The target is a Roadblock/LAMTOR2 domain-containing protein from the Asgard group.

Target sequence: MSSHLDPAKEKELVELLMGLTNYADLDAIAVVSKQGVKLAYFATEDSEADPDLMAAVSAALLMTGDMAASKLELSDLYEVVVRGKDGFVVLSHAGEFLLMGSAKDLTSMGLAVTQMRKYAKEVGELLGQ

Starting binder sequence: SEEERRKVKQALAVATNLAKVVRRRVAKKGNKEKVAAVDKIFAELKEANQIVDNLGGGEFLKYVTLESVAAIVLRLYALLQ

Predicted structure:
Amino acid sequence: MSSHLDPAKEKELVELLMGLTNYADLDAIAVVSKQGVKLAYFATEDSEADPDLMAAVSAALLMTGDMAASKLELSDLYEVVVRGKDGFVVLSHAGEFLLMGSAKDLTSMGLAVTQMRKYAKEVGELLGQ
Amino acid sequence: SEEERRKVKQALAVATNLAKVVRRRVAKKGNKEKVAAVDKIFAELKEANQIVDNLGGGEFLKYVTLESVAAIVLRLYALLQ
């Protein structure tokens, strides 16, 4: 899969990503290849995140999450959540890609987690066309 | 097992990309010891890729597994500290 998108797909992708971002009040959202290469990244201007690091770490976390789900017989992995004192990151498979959402404000974490599978599925379907 | 080969190759690609990002970060901080540690990991990843590419069937699994690649990822995480 090329990391470049045609303009129509890019517009649809942005609309999907903005939907989740607005719903869960996220500070950043990214679509990342399974290998950890950033395809799309949007963040508030206050974000100090390193997007390449976030993408590479996200792919590694999902890889190990898949291994853990398999080893622990949890069936398919839905999401990985990293919650710290000053924020959270939620990760899910999006077809041949992954979707990452993050925020410094923990109050919307539950909303982000509950919506992640729906949005990740739609992103994966859009990009798999 | 070509499915297992595909999964291990993907894991190696994940680790390689993480190593590139880690190297950039530790080099920017001037930490020569950590840069050398990442470069050793690159050599290990190169060897692992050659093994997976060159050994047929399931033979490569004697040397490179998803677990061994995950161990490399953990070493890269430690270098981010």

All structures and changes in binding described here are predictions, not measurements.

The first variant changes binder Leu18 to Glu and Arg25 to Glu, both in helix 1. Leu18 rests on target Ala56, while Arg25 lies against target Leu53 and forms a salt bridge with Asp50. The predicted verdict on this pair: far worse. No reliable bound arrangement emerges. Probably Glu18 brings charge onto a nonpolar surface and Glu25 repels target Asp50, though their effects cannot be separated. The starting sequence remains the working design.

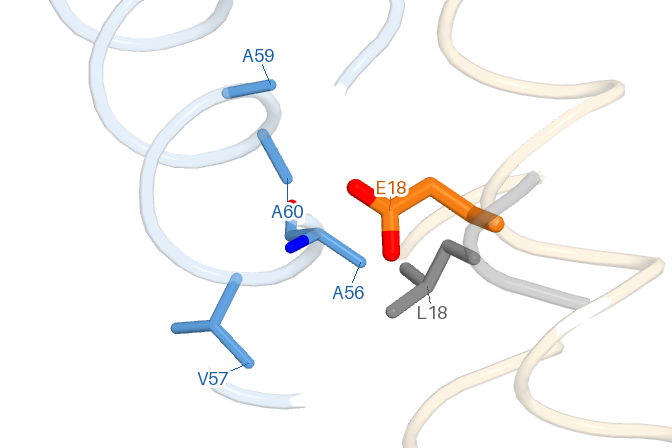
Binder Leu18 to Glu, with the old side chain gray, the new one orange, and target Ala56, Val57, Ala59 and Ala60 blue. Only one of the repeated predictions is pictured each time, with dashes for its possible hydrogen bonds; some don't hold up in repeat predictions, and the text doesn't count them.

The next variant combines binder Val21 to Ala with Leu74 to Ala. Val21, in helix 1, touches target Asp52 and Leu53; Leu74, in helix 4, has no lasting contact with the target. With these mutations, the modelled association seems to improve. Ala21 keeps only the Leu53 contact, and Ala74 stays out of the interface. Nearby, binder Leu18 gains target Val57, binder Asn17 moves its hydrogen bond from the backbone of target Gly36 to that of Gln35, and binder Arg24 replaces Arg25 as the partner of target Asp50. A smaller side chain may let helix 1 settle differently, but neither mutation is tested alone. Both enter the working design.

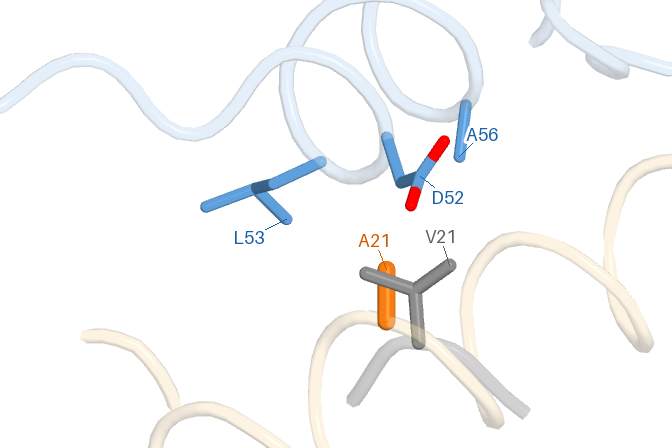
Binder Val21 to Ala beside target Asp52, Leu53 and Ala56.

In binder helix 1, Ala13 to Asp is paired with Asn17 to Arg. Ala13 touches target Gln35, whose backbone is hydrogen-bonded to Asn17. After these mutations, the binder is predicted to bind more loosely. Asp13 still meets Gln35, while Arg17 lies against target Gly36 and Val37 without the hydrogen bond. A short amide may suit this loop backbone better than a long, charged side chain. Neither mutation is kept.

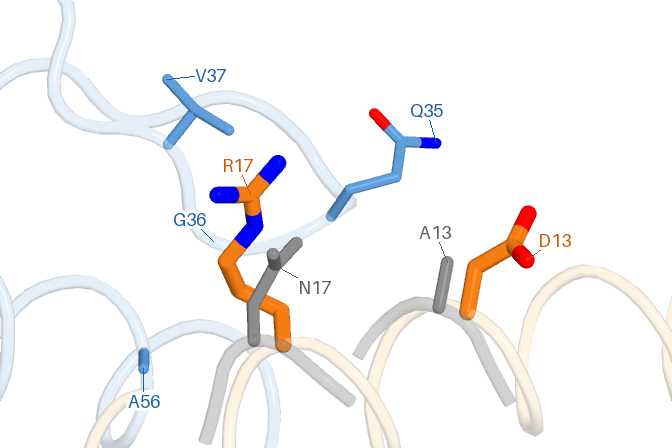
Binder Asn17 to Arg and Ala13 to Asp, with target Gln35, Gly36, Val37 and Ala56.

Binder Val14 to Ala comes with Tyr77 to Ile. Val14, in helix 1, sits among target Gln35, Ala59, Ala60 and Met63, and Tyr77, in helix 4, meets target Val57. If tested, this variant is expected to fall behind the working design. Ala14 retains only Gln35, and Ile77 makes no persistent contact. Binder Val73 gains target Ala60, but binder Leu66 loses target Met67. The smaller side chains probably leave nonpolar surface poorly covered, and both are discarded.

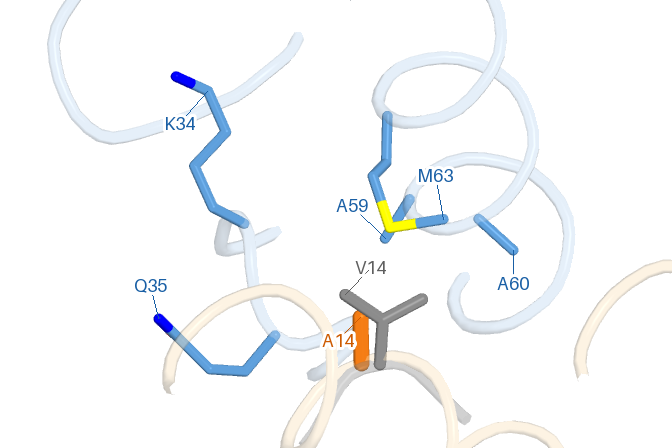
Binder Val14 to Ala among target Lys34, Gln35, Ala59, Ala60 and Met63.

Another variant changes binder Leu18 to Pro and Glu67 to Asp. Leu18 covers target Ala56 and Val57; Glu67, in helix 4, touches target Met67 and forms a salt bridge with Lys71. The computed call: much worse. The binder can no longer be placed with confidence. Proline lacks the backbone hydrogen needed within a helix and probably distorts helix 1, while the shorter Asp may reach the lysine less easily. The working design stands.

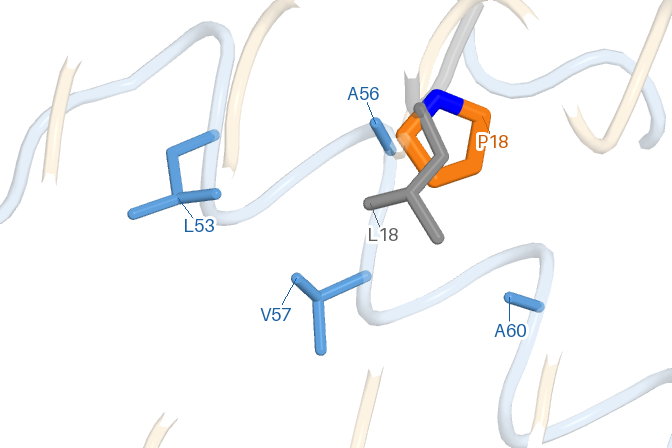
Binder Leu18 to Pro facing target Leu53, Ala56, Val57 and Ala60.

Binder Asn17 to Tyr and Arg24 to Trp replace polar residues of helix 1 with aromatic ones. Asn17 bonds to the backbone of target Gln35, and Arg24 pairs with target Asp50. With these mutations, the predicted association deteriorates sharply, and no convincing complex forms. Tryptophan cannot preserve a salt bridge, and tyrosine is probably too long to reproduce the hydrogen bond. Neither is carried forward.

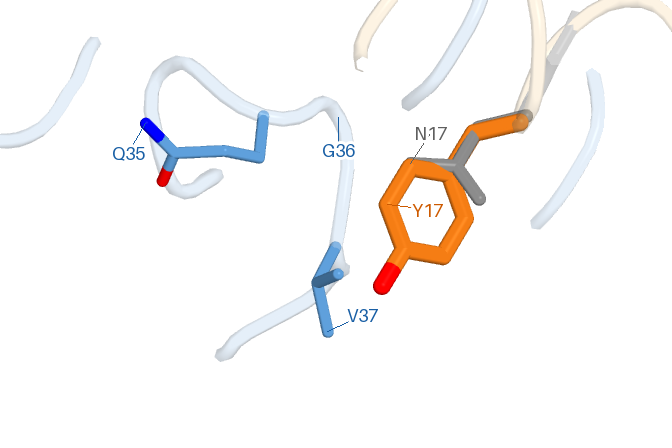
Binder Asn17 to Tyr beside target Gln35, Gly36 and Val37.

Also in binder helix 1, Ala13 to Tyr is combined with Val22 to Pro. Ala13 lies against target Gln35, while Val22 only grazes target Leu53. After this change, the binder is expected to bind far more loosely. Its position on the target becomes uncertain. Proline can disrupt a helix even from the edge of an interface, although crowding by Tyr13 could also contribute. The variant is set aside.

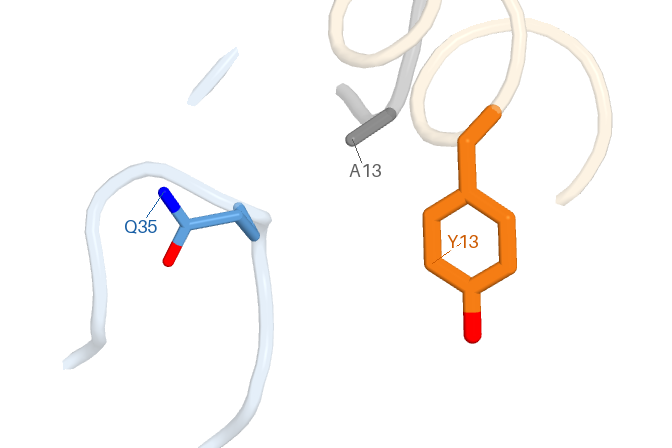
Binder Ala13 to Tyr next to target Gln35.

Binder Gln10 to Arg alters a helix 1 residue that rests against target Lys34. In a test, this variant would be expected to come out about level with the working design. Arg10 forms a salt bridge with target Glu96 but also brings its positive charge close to Lys34, so attraction and repulsion may roughly cancel. The working design keeps Gln10.

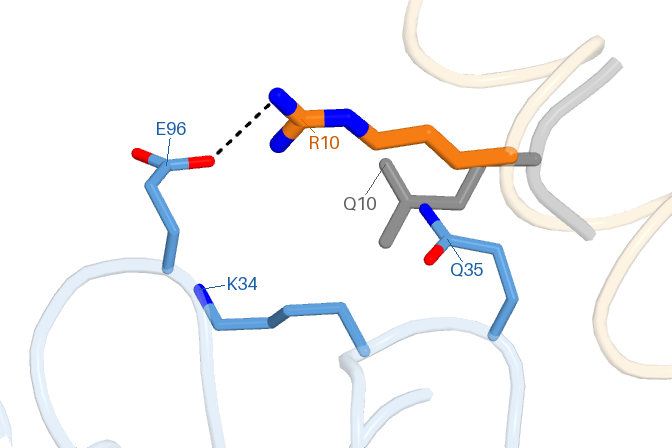
Binder Gln10 to Arg with target Lys34, Gln35 and Glu96.

In binder helix 4, Val73 to Arg accompanies Tyr77 to Arg. Val73 brushes target Ala60 and Met63, and Tyr77 leans on target Val57. The prediction for this pair: far worse. There is no trustworthy bound structure to inspect, but this part of the target is largely nonpolar, and burying charged groups there would probably cost their hydration with little in return. Both mutations are dropped.

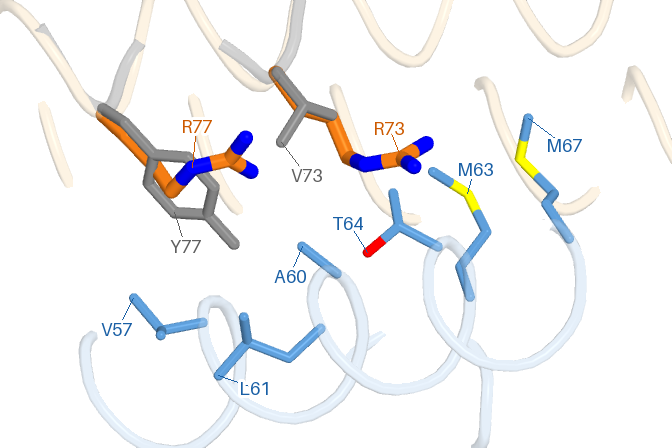
Binder Tyr77 to Arg and Val73 to Arg, superimposed on the earlier design's pose, with target Val57, Ala60, Leu61, Met63, Thr64 and Met67.

Binder Tyr77 to Phe removes the hydroxyl from the ring that touches target Val57. With this mutation, the computed association appears to strengthen. Phe77 keeps Val57 and also reaches target Ala60 and Leu61. Because nothing else is mutated, the gain belongs to this position. The likely reason is that a ring with no polar group to satisfy can settle further into the hydrophobic patch. Phe77 joins the working design.

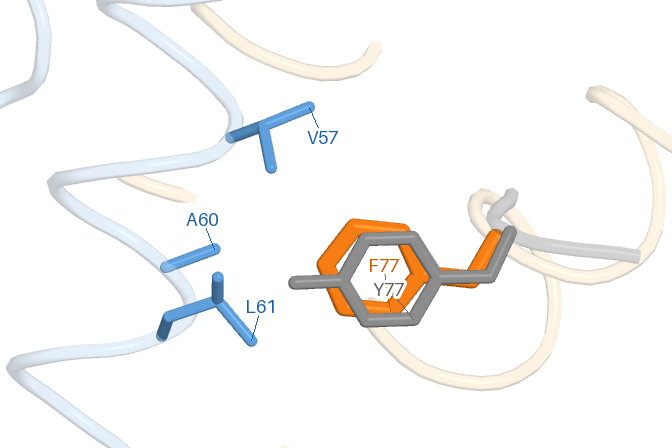
Binder Tyr77 to Phe against target Val57, Ala60 and Leu61.

The next variant carries binder Ala21 to Ser and Phe77 to Tyr. Ala21 touches target Leu53, and Phe77 covers target Val57, Ala60 and Leu61. After these mutations, predicted binding is much looser. Ser21 still meets Leu53, but Tyr77 retreats to Val57 alone. Restoring tyrosine undoes the previous gain, and the size of the loss suggests that a polar serine against leucine adds a penalty. Ala21 and Phe77 stay.

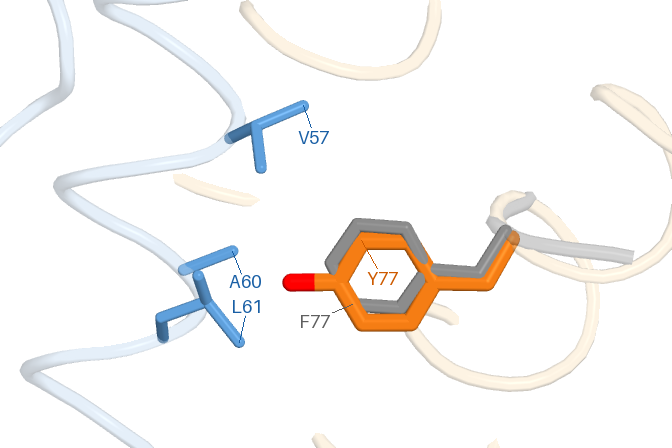
Binder Phe77 to Tyr against target Val57, Ala60 and Leu61.

Binder Arg25 to Lys conserves the charge of a helix 1 residue that now only skims target Leu53. If tested, it is predicted to roughly match the working design. Lys25 makes the same marginal contact, as might be expected of a conservative exchange at the rim of an interface. Arg25 is retained.

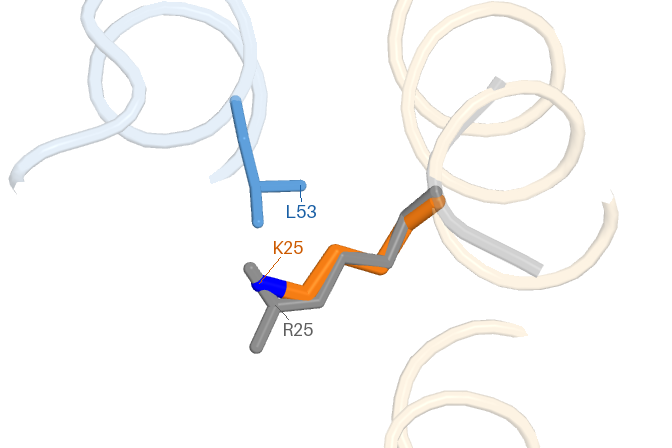
Binder Arg25 to Lys near target Leu53.

Binder Val14 to Met is paired with Leu80 to Gln. Val14 nestles among target Gln35, Ala59, Ala60 and Met63, while Leu80, near the end of helix 4, rests on target Leu53. The modelled verdict: worse. Met14 keeps the same neighbours, whereas Gln80 makes only glancing contact with target Leu53 and Val57. Weakened hydrophobic packing at position 80 is a plausible cause, though methionine may also fit less well than valine. Neither is adopted.

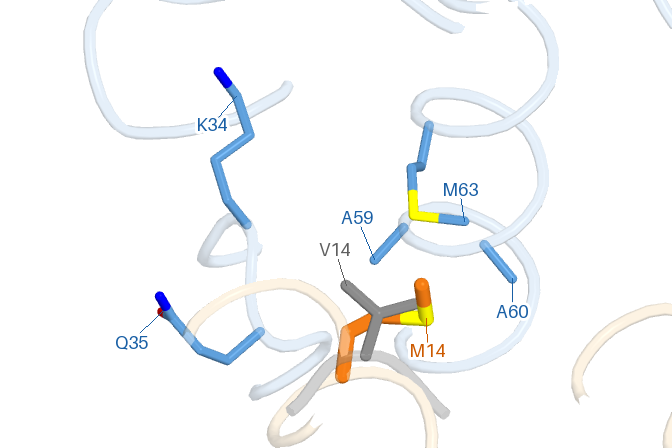
Binder Val14 to Met among target Lys34, Gln35, Ala59, Ala60 and Met63.

Binder Gln10 to Arg returns, now with Glu33 to Ala. Gln10 touches target Lys34; Glu33, in helix 2, has no regular partner on the target. With this pair, the predicted association seems to hold. Arg10 lies against target Lys34 and Gln35, again placing like charges together, and Ala33 remains outside the interface. The salt bridge to target Glu96 is absent this time, so the similar outcome suggests that it matters little. The working design is unchanged.

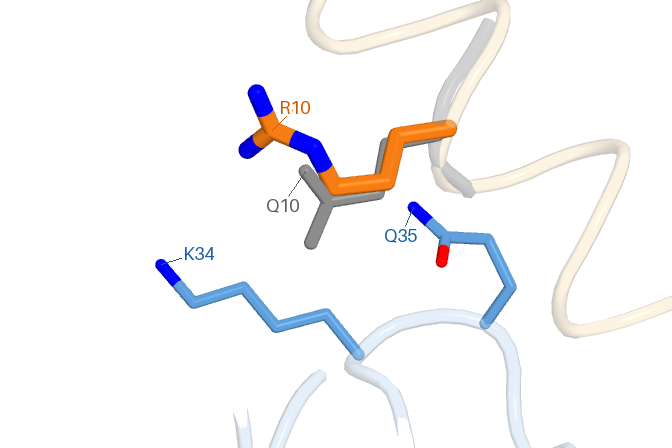
Binder Gln10 to Arg beside target Lys34 and Gln35.

Binder Leu18 to Phe is combined with Phe77 to Tyr. Leu18 sits on target Ala56 and Val57, and Phe77 on target Val57, Ala60 and Leu61. After these mutations, the binder is computed to bind far more weakly. Phe18 keeps the partners of leucine, but Tyr77 only grazes its patch. Tyrosine is already disfavored here, and a bulkier residue 18 may compound the loss by crowding the space around target Val57. Both mutations are rejected.

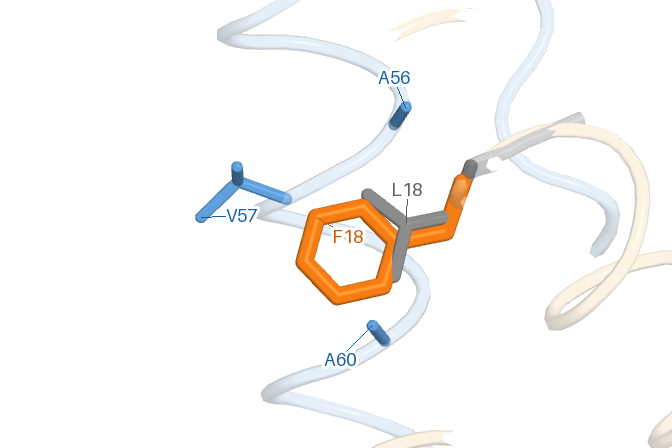
Binder Leu18 to Phe facing target Ala56, Val57 and Ala60.

Another variant joins binder Arg25 to Tyr with Phe77 to His. Arg25 scarcely reaches target Leu53, while Phe77 spans target Val57, Ala60 and Leu61. Put to a test, this variant is expected to trail the working design. Tyr25 makes fuller contact with Leu53, but His77 retains only a light touch on Ala60. The smaller, more polar ring probably gives up more than Tyr25 can supply. Neither mutation is kept.

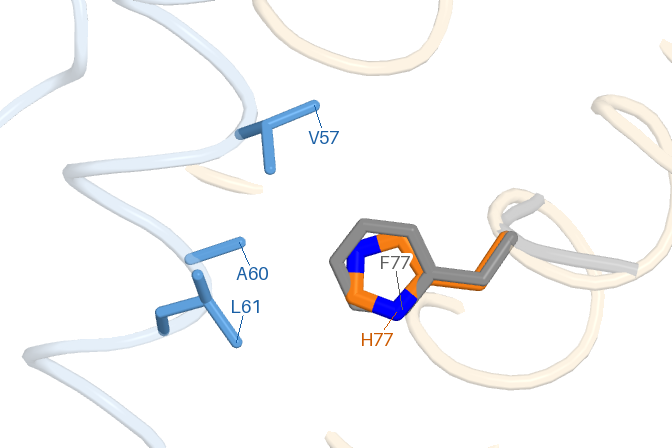
Binder Phe77 to His with target Val57, Ala60 and Leu61.

Binder Gln10 to Tyr in helix 1 comes with Leu66 to Met in helix 4. Gln10 touches target Lys34, and Leu66 touches target Met67. The predicted call: better. Tyr10 keeps Lys34 and extends to target Met63, while Met66 stays on Met67. The ring may bridge the hydrocarbon part of the lysine and the neighbouring methionine without charge repulsion, and flexible Met66 may fit more closely, but the credit cannot be divided. Both enter the working design.

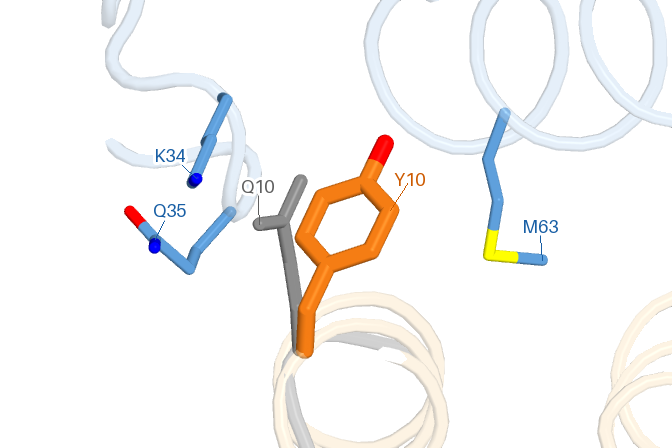
Binder Gln10 to Tyr with target Lys34, Gln35 and Met63.

This working design is the best overall. It carries Gln10 to Tyr, Val21 to Ala, Leu66 to Met, Leu74 to Ala and Tyr77 to Phe. Its interface is modelled with confidence, and it is predicted to bind far better than the starting design.

Final binder sequence: SEEERRKVKYALAVATNLAKAVRRRVAKKGNKEKVAAVDKIFAELKEANQIVDNLGGGEFLKYVTMESVAAIVARLFALLQ

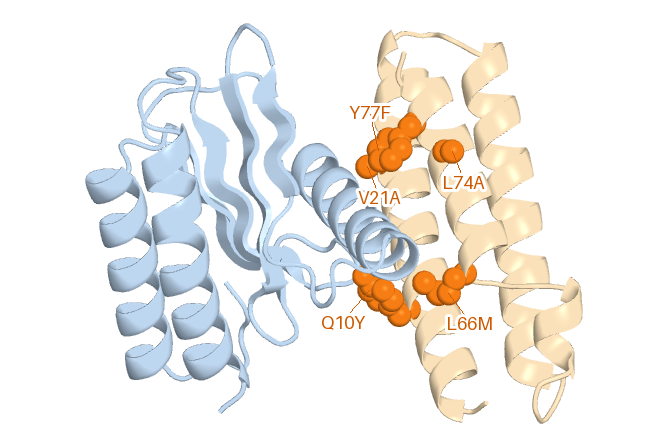
The whole final complex, with the target pale blue, the binder pale orange, and side chains that differ from the start as orange spheres.

The predictions favor a binder that covers the target's nonpolar helical surface, from Leu53 to Met67, with well-sized hydrophobic side chains from helices 1 and 4. At the centre, binder Val14 meets target Ala59, Ala60 and Met63, binder Leu18 meets target Ala56 and Val57, and binder Phe77 meets target Val57, Ala60 and Leu61. The preference for Phe over Tyr at position 77 is the firmest lesson, since it is tested alone; most others are inferred from paired mutations. Target Leu53 appears to suit a small nonpolar residue at binder position 21 and a leucine at 80, while binder Met66 and Ala70 cover target Met67.

Around this core, the favored design places binder Tyr10 across target Lys34 and Met63, with binder Ala11 against Met63 and Ala13 against target Gln35. The short amide of binder Asn17 bonds to the Gln35 backbone, and the acidic binder Glu67 pairs with target Lys71. Binder position 25 accepts either Arg or Lys.

The predictions argue against prolines within helix 1, against charged or polar side chains facing the hydrophobic surface at binder positions 18, 21, 73, 77 and 80, and against bulky replacements for Asn17. They also give no support to resizing Val14 or enlarging Leu18, so close fit appears to matter more than added hydrophobic bulk.